Nanobody variants against a PDZ domain of human tight junction protein 1

The surface this nanobody covered on the PDZ domain of human tight junction protein 1 centred on a helix and its flanking loops, where acidic side chains lay among hydrophobic ones.

Target sequence: SMKLVKFRKGDSVGLRLAGGNDVGIFVAGVLEDSPAAKEGLEEGDQILRVNNVDFTNIIREEAVLFLLDLPKGEEVTILAQK

Starting nanobody: QVQLVESGGGVVQPGRSLRLSCAASGFTFSIIAMGWYRQAPGKQRELVASISSSGGVTNYADSVKGRFTISRDNSKNTMYLQMNSLKPEDTAVYYCARRGADRDDVGKTYYYWGQGTQVTVSS

Predicted complex (target, then binder):
């Protein structure tokens, strides 16, 4: 099943990522009490898209950097799959 | 692997212009924020300008605001620094840079650097 999660970025997005390339990007951890956690993003979810960026064939370092470099206060839309 | 190659440096008189280019390869340039740094002899390397992955958010050191313009062309994997009204104090090696990160977006970063291009503004 699919989740569409929306929130504003604080100091960080609050995600720890696993995977990359052909296997996809998965949530390995979500910062407790973060907006991402409150909006229902959970460990084990596969991230398919963040805003307009496809996360299904991206290396993990680039995925982390994309999240890190989003400006504070920017709306983050994540399409994820349980 | 990440490669960053600067070009466009040279020796110019004060008041003139130069345009630096940074050719990037080995990563998905269009989703990675980038920056220009410079280092004068005996000084620490300092941020000159930074640009978001889309190009929509830019930042500049106070010493270059109004004179330098950072830009990028994601279709060519290239970042630029237009340097106008050059001053002797702009003399430095200019470096193209991007950050590297580990597994999460909560703090640990490092840098990938190019080899640098020399800009000399002689009076």
């Amino acid at each position: 099943s699919m989740k569409l999660v929306k929130f504003r970025k604080g100091d960080s997005v609050g995600l720890r990522l696993a995977g990359g390339n052909d296997v996809g990007i998965f949530v390995a951890g979500v910062l407790e009490d973060s907006p991402a956690a409150k909006e229902g993003l959970e460990e084990g979810d596969q991230i398919l898209r963040v805003n307009n960026v496809d996360f299904t064939n991206i290396i993990r370092e680039e995925a982390v950097l994309f999240l890190l470099d989003l400006p504070k206060g920017e709306e983050v839309t994540i399409l994820a799959q349980k | 692997q990440v490669q960053l190659v600067e070009s466009g440096g040279g020796v110019v008189q004060p008041g003139r212009s130069l345009r630096l280019s940074c050719a990037a390869s080995g990563f998905t340039f269009s989703i990675i924020a980038m920056g220009w740094y410079r280092q004068a002899p005996g000084k620490q390397r300092e941020l000159v300008a930074s640009i978001s992955s889309s190009g929509g958010v830019t930042n500049y050191a106070d010493s270059v605001k109004g004179r330098f313009t950072i830009s990028r062309d994601n279709s060519k994997n290239t970042m630029y620094l237009q340097m106008n009204s050059l001053k002797p104090e702009d003399t430095a090696v200019y470096y193209c840079a991007r950050r590297g990160a580990d597994r999460d977006d909560v703090g640990k970063t490092y840098y990938y650097w190019g080899q640098g291009t020399q800009v000399t503004v002689s009076s």

All structures and binding effects here are computed estimates, presumably reasonable but never measured. Numbering runs sequentially along each chain, without an antibody scheme.

At the start, the binder's CDR1 lay against target V53, I58, E62, L65 and D69. In CDR3, binder R98 and R99 formed salt bridges with target E61 and D69, respectively. Each variant was made from the current lead, the best design up to that point.

1. Variant D104T showed a predicted gain in affinity and became the current lead. In CDR3, the aspartate had rested against target R16, whereas threonine found no steady partner. Elsewhere, binder I31 picked up target F66 and binder D105 left target L68. These shifts did not clearly explain the gain.

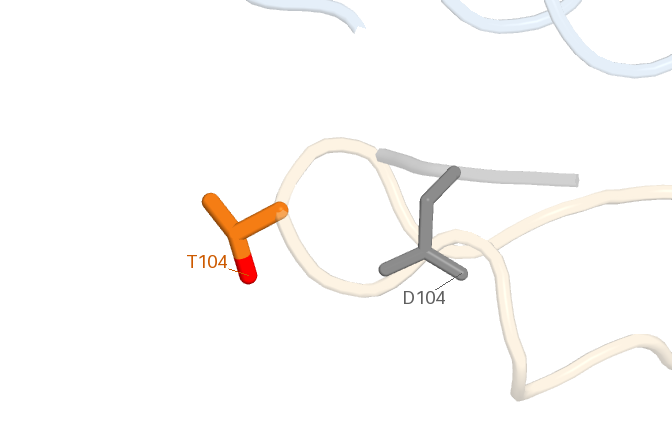
D104T, with the old binder overlaid on the new pose, has the old side chain in gray and the new in orange, while target residues, otherwise blue, are too distant to appear. Throughout, dashed lines are the polar contacts of just the one model drawn; the text goes by what most predictions agree on, which may be fewer bonds.

2. Following T28W, A33K and A101V, the binder was predicted to bind more strongly, and all three edits were carried forward. In CDR1, W28 traded threonine's side-chain hydrogen bond to target E62 for packing against target V53 and I58, keeping the backbone bond. K33 lay against target D69, as alanine had. In CDR3, V101 extended its packing from target L65 to E61 and V64. Burying more nonpolar surface probably helped, though no single edit could be credited.

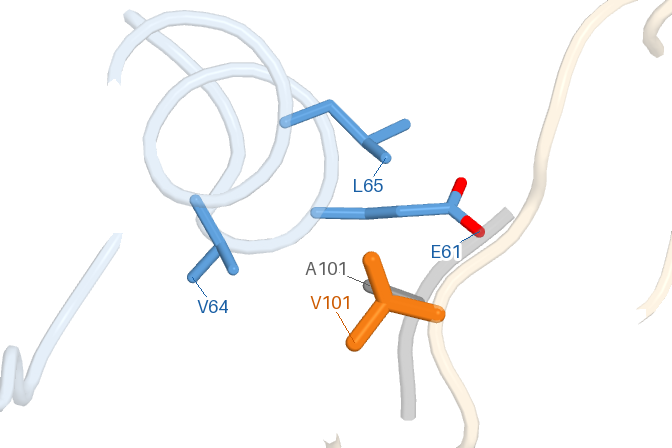
A101V is shown with target E61, V64 and L65.

3. Predicted engagement of the target by the I32R variant waned sharply. Arginine kept isoleucine's contacts with target E62 and L65, adding a hydrogen bond to the E62 backbone and a salt bridge to target D69. However, binder W28, I31 and Y110 all lost contacts, suggesting that accommodating the long, charged side chain cost more than its new bonds returned.

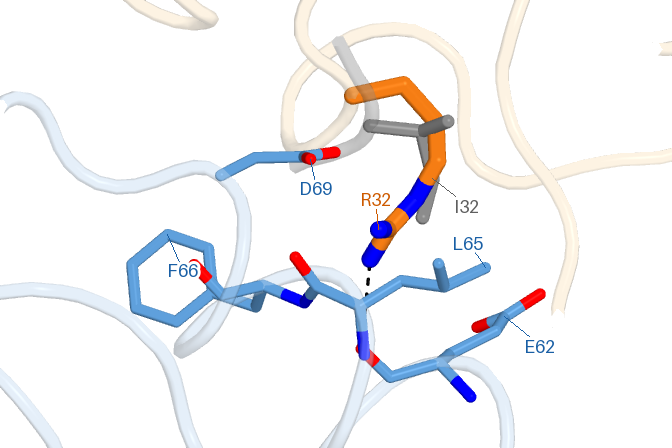
I32R is shown with target E62, L65, F66 and D69.

4. Variant F27L showed a large loss in predicted affinity. This CDR1 phenylalanine had only grazed target E62, and leucine made no steady contact. Its neighbour W28 lost both its packing against target V53 and I58 and its backbone bond to E62, so F27 probably served to hold the loop in shape.

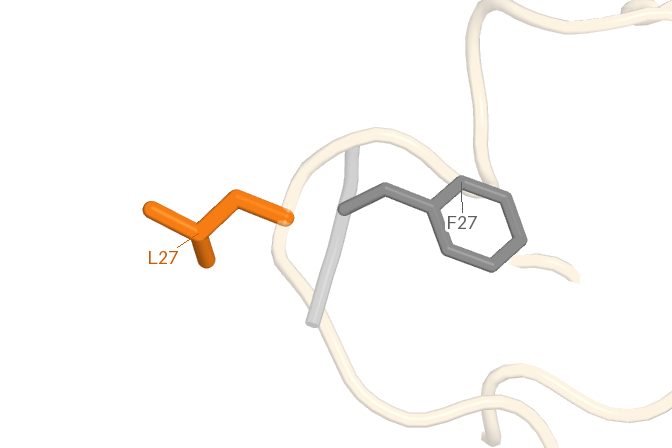
F27L is shown with the old binder overlaid on the new pose and no target residue in range.

5. Following F27Y, the binder was expected to bind far more weakly. Tyrosine had no steady target contact, and binder W28 lost the same interactions as with leucine. An aromatic ring was apparently not enough, since even an added hydroxyl seemed to disturb the loop.

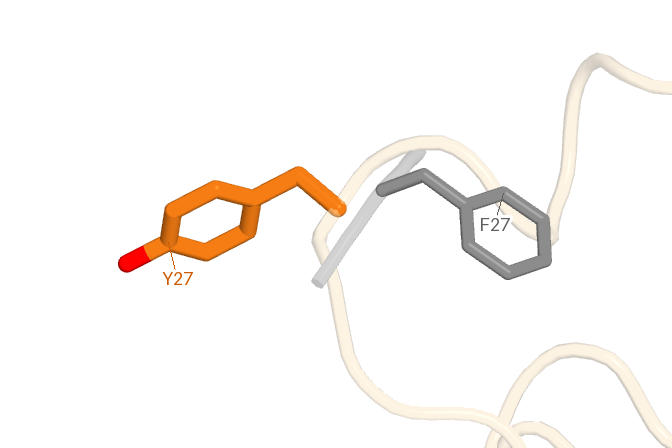
F27Y is shown with the old binder overlaid on the new pose and no target residue nearby.

6. Modelled engagement by the W28Y, I31K and I32R variant fell steeply. The original residues had covered target V53, I58, L65 and F66, but the variant could not be placed reliably, leaving its contacts unknown. Charges on this hydrophobic patch were a plausible cause, and I32R had already done badly alone.

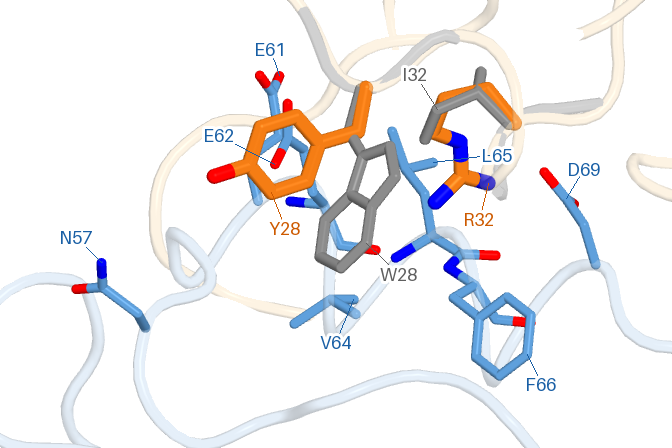
W28Y and I32R, overlaid on the earlier design's pose, are shown with target residues including E62, L65, F66 and D69.

7. Variant S53Y gave a computed gain in affinity and became the current lead. The CDR2 serine had just brushed target F66. Tyrosine packed against target F66, L70 and E74 and hydrogen-bonded to E74. Its ring likely suited the nonpolar surface while its hydroxyl suited the acidic rim.

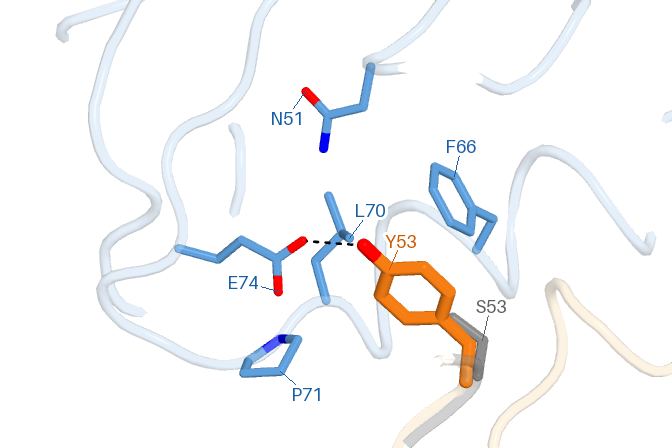
S53Y is shown with target N51, F66, L70, P71 and E74.

8. Following Y110F, the binder was predicted to bind about as strongly as before, and the current lead stayed. Removing this CDR3 hydroxyl reduced a hydrogen bond with target E61 to a glancing contact. The bond seemed dispensable, perhaps because binder R98 and Y112 also held E61.

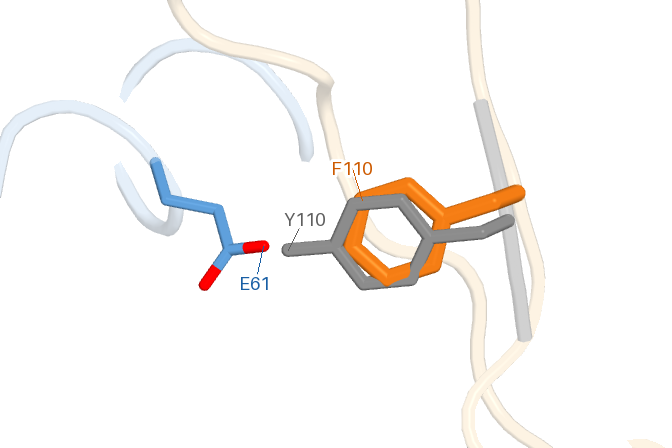
Y110F is shown beside target E61.

9. Predicted engagement by the S52N variant waned. In CDR2, serine had skimmed target P71, and asparagine only skimmed P71 and E74. Binder Y110 lost its bond to target E61, but Y110F had tolerated that, so the contacts left this loss unexplained.

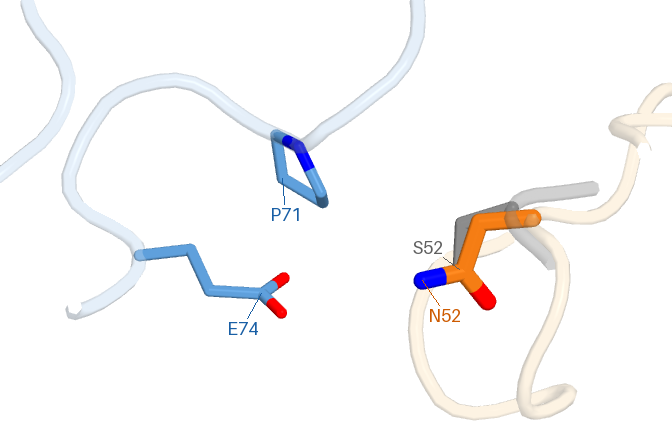
S52N is shown with target P71 and E74.

10. The variant with I31T, G100I and Y110D showed a large computed loss in affinity and had no dependable placement. Threonine may have weakened the packing of binder I31 on target V53, I58 and F66. Isoleucine may have crowded CDR3 where glycine had lightly touched the helix, and aspartate may have repelled target E61. These effects could not be separated.

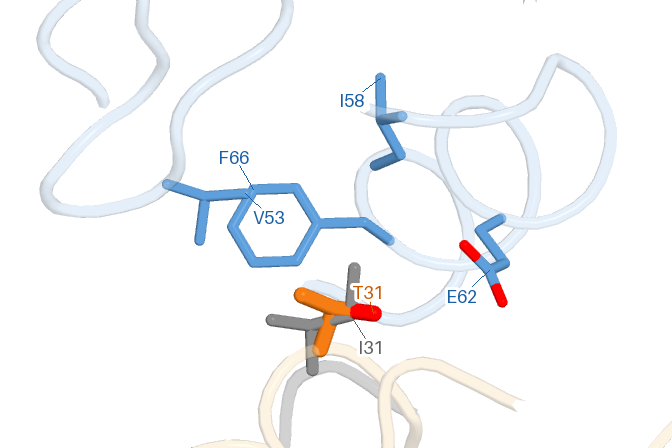
I31T is shown with target V53, I58, E62 and F66.

11. Following S52F, the binder was expected to bind more weakly. Phenylalanine pressed against target P71 more fully than serine had, but binder V57 lost P71 and binder Y53 lost its hold on target E74. Together with S52N, this suggested that a small residue fitted best here.

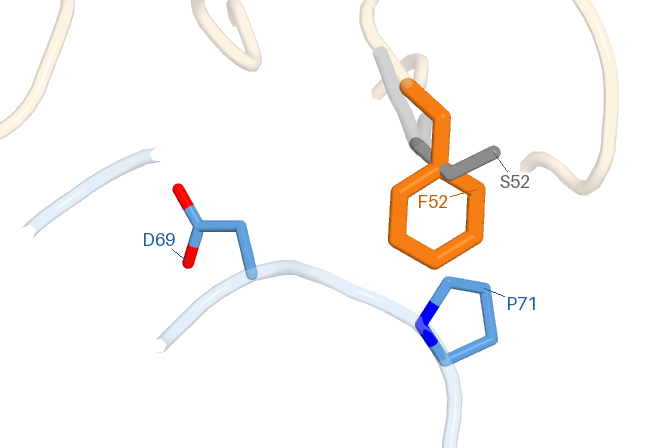
S52F is shown with target D69 and P71.

12. Modelled engagement by the R103E variant persisted essentially unchanged, and the edit was not kept. Both side chains at this CDR3 position scarcely reached target R60. Swapping a like charge for an opposite one probably mattered little at so loose a contact.

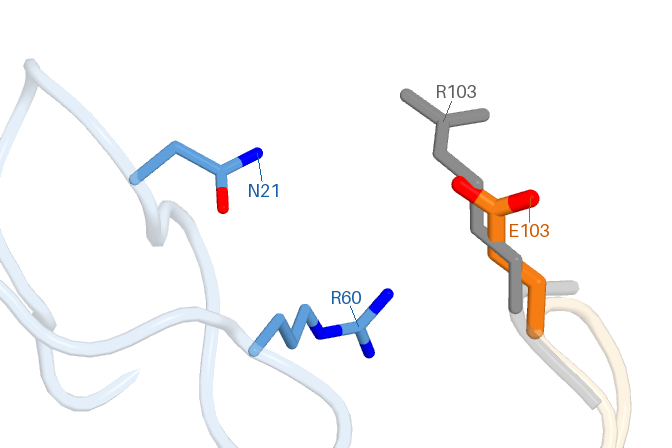
R103E is shown with target N21 and R60.

13. Variant I31Y showed a large drop in predicted affinity. Tyrosine retained target V53 and I58 and bonded to the backbone of target D54, but gave up F66. Binder W28 also slipped off target V53, and binder Y53 off target E74. The larger ring seemed to displace its neighbours, and their new contacts did not compensate.

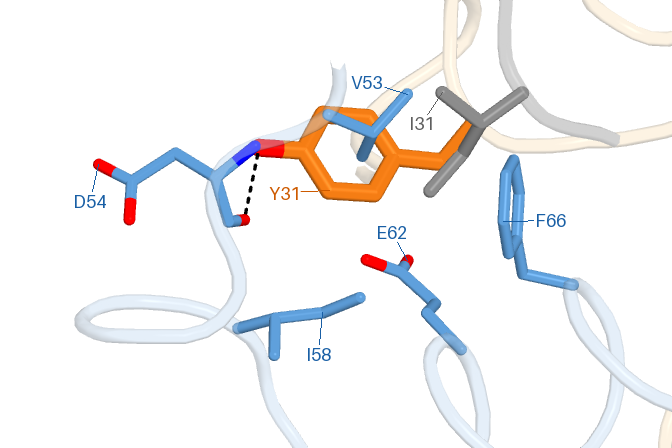
I31Y is shown with target V53, D54, I58, E62 and F66.

14. Following F27Y, I32T and R103L, the binder was predicted to bind more weakly. Y27 still grazed target E62, while T32 lost isoleucine's packing on E62 and L65. L103 gained packing against target R60, E61 and V64, but binder Y53 and V101 lost hydrogen bonds. The decline was milder than for F27Y alone, possibly through help from L103, although the current lead had also changed in between.

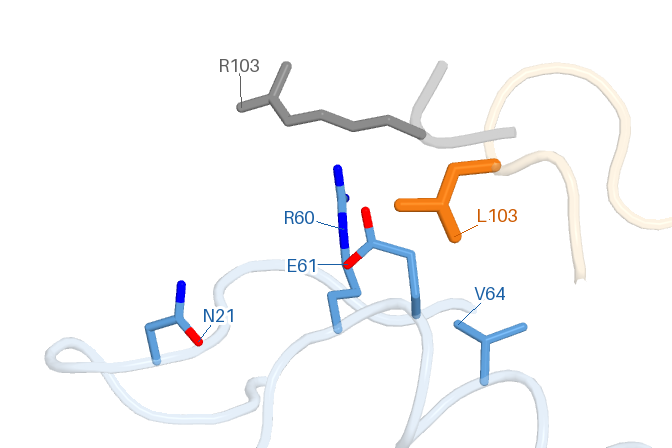
R103L is shown with target N21, R60, E61 and V64.

15. Computed engagement by the Y53H variant held about level, so tyrosine stayed. Histidine kept target F66 but lost L70 and E74. This suggested that a ring against F66 mattered more than the hydrogen bond to E74.

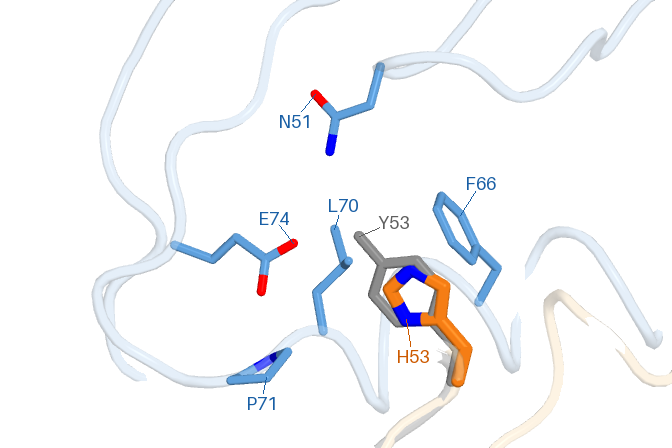
Y53H is shown with target N51, F66, L70, P71 and E74.

16. The variant with W28K, K33A and V101A showed a large predicted loss in affinity. K28 left target V53 and I58, lying on target E62 and bonding to the backbone of target N57. A33 still met target D69, while the packing of A101 shrank to target L65. Binder I31 and Y53 also lost contacts. Reduced hydrophobic cover was a likely cause, though no edit was isolated.

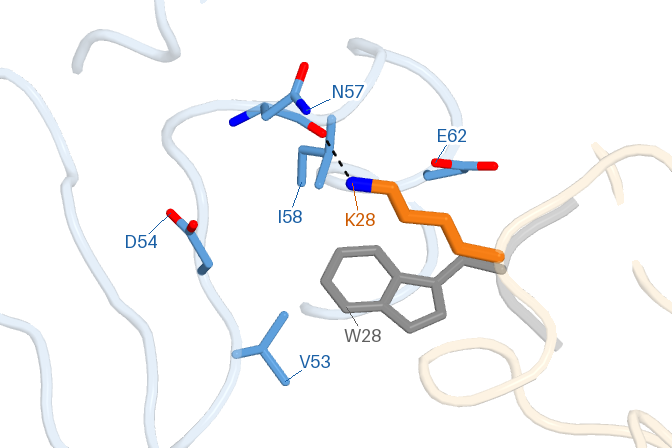
W28K is shown with target V53, D54, N57, I58 and E62.

17. Following R103A, the binder was expected to bind about as strongly as before, leaving the current lead in place. A faint contact with target R60 became a hydrogen bond from the binder's backbone. As with R103E, the arginine side chain appeared to contribute little.

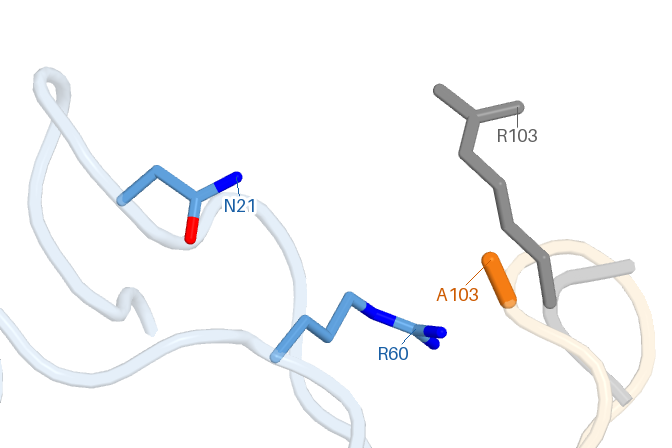
R103A is shown with target N21 and R60.

The best design overall was variant 7, carrying T28W, A33K, S53Y, A101V and D104T. It was predicted to bind far better than the start, with a confidently modelled interface.

Final nanobody: QVQLVESGGGVVQPGRSLRLSCAASGFWFSIIKMGWYRQAPGKQRELVASISYSGGVTNYADSVKGRFTISRDNSKNTMYLQMNSLKPEDTAVYYCARRGVDRTDVGKTYYYWGQGTQVTVSS

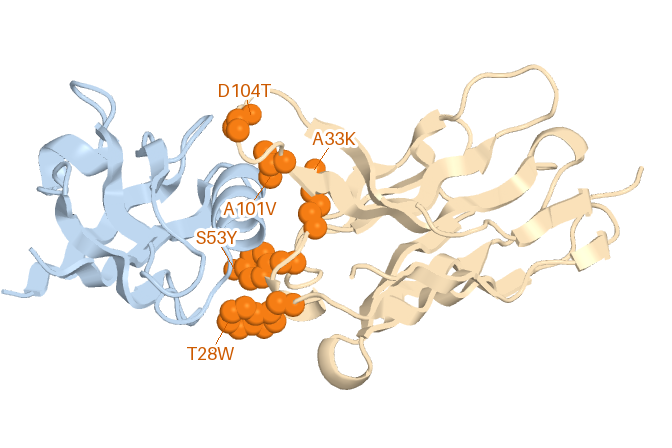
The final complex shows the target in pale blue and the binder in pale orange, with side chains that differ from the start as orange spheres.

For this target, the predictions favored close hydrophobic cover of the helix and adjoining loops. That meant binder W28 and I31 over target V53 and I58, binder I32 and V101 around target L65, and a tyrosine or histidine ring at binder position 53 against target F66. Binder R98, R99 and Y112 paired with target E61 or D69, though they were never varied. Two binder positions with little direct contact also mattered: 27 favored phenylalanine and 52 a small serine. Binder position 103 and the Y110 hydroxyl were more forgiving. The predictions disfavored bulk at binder positions 31 and 52, charged replacements for the hydrophobic CDR1 residues, and new polar bonds gained at the expense of neighbouring packing.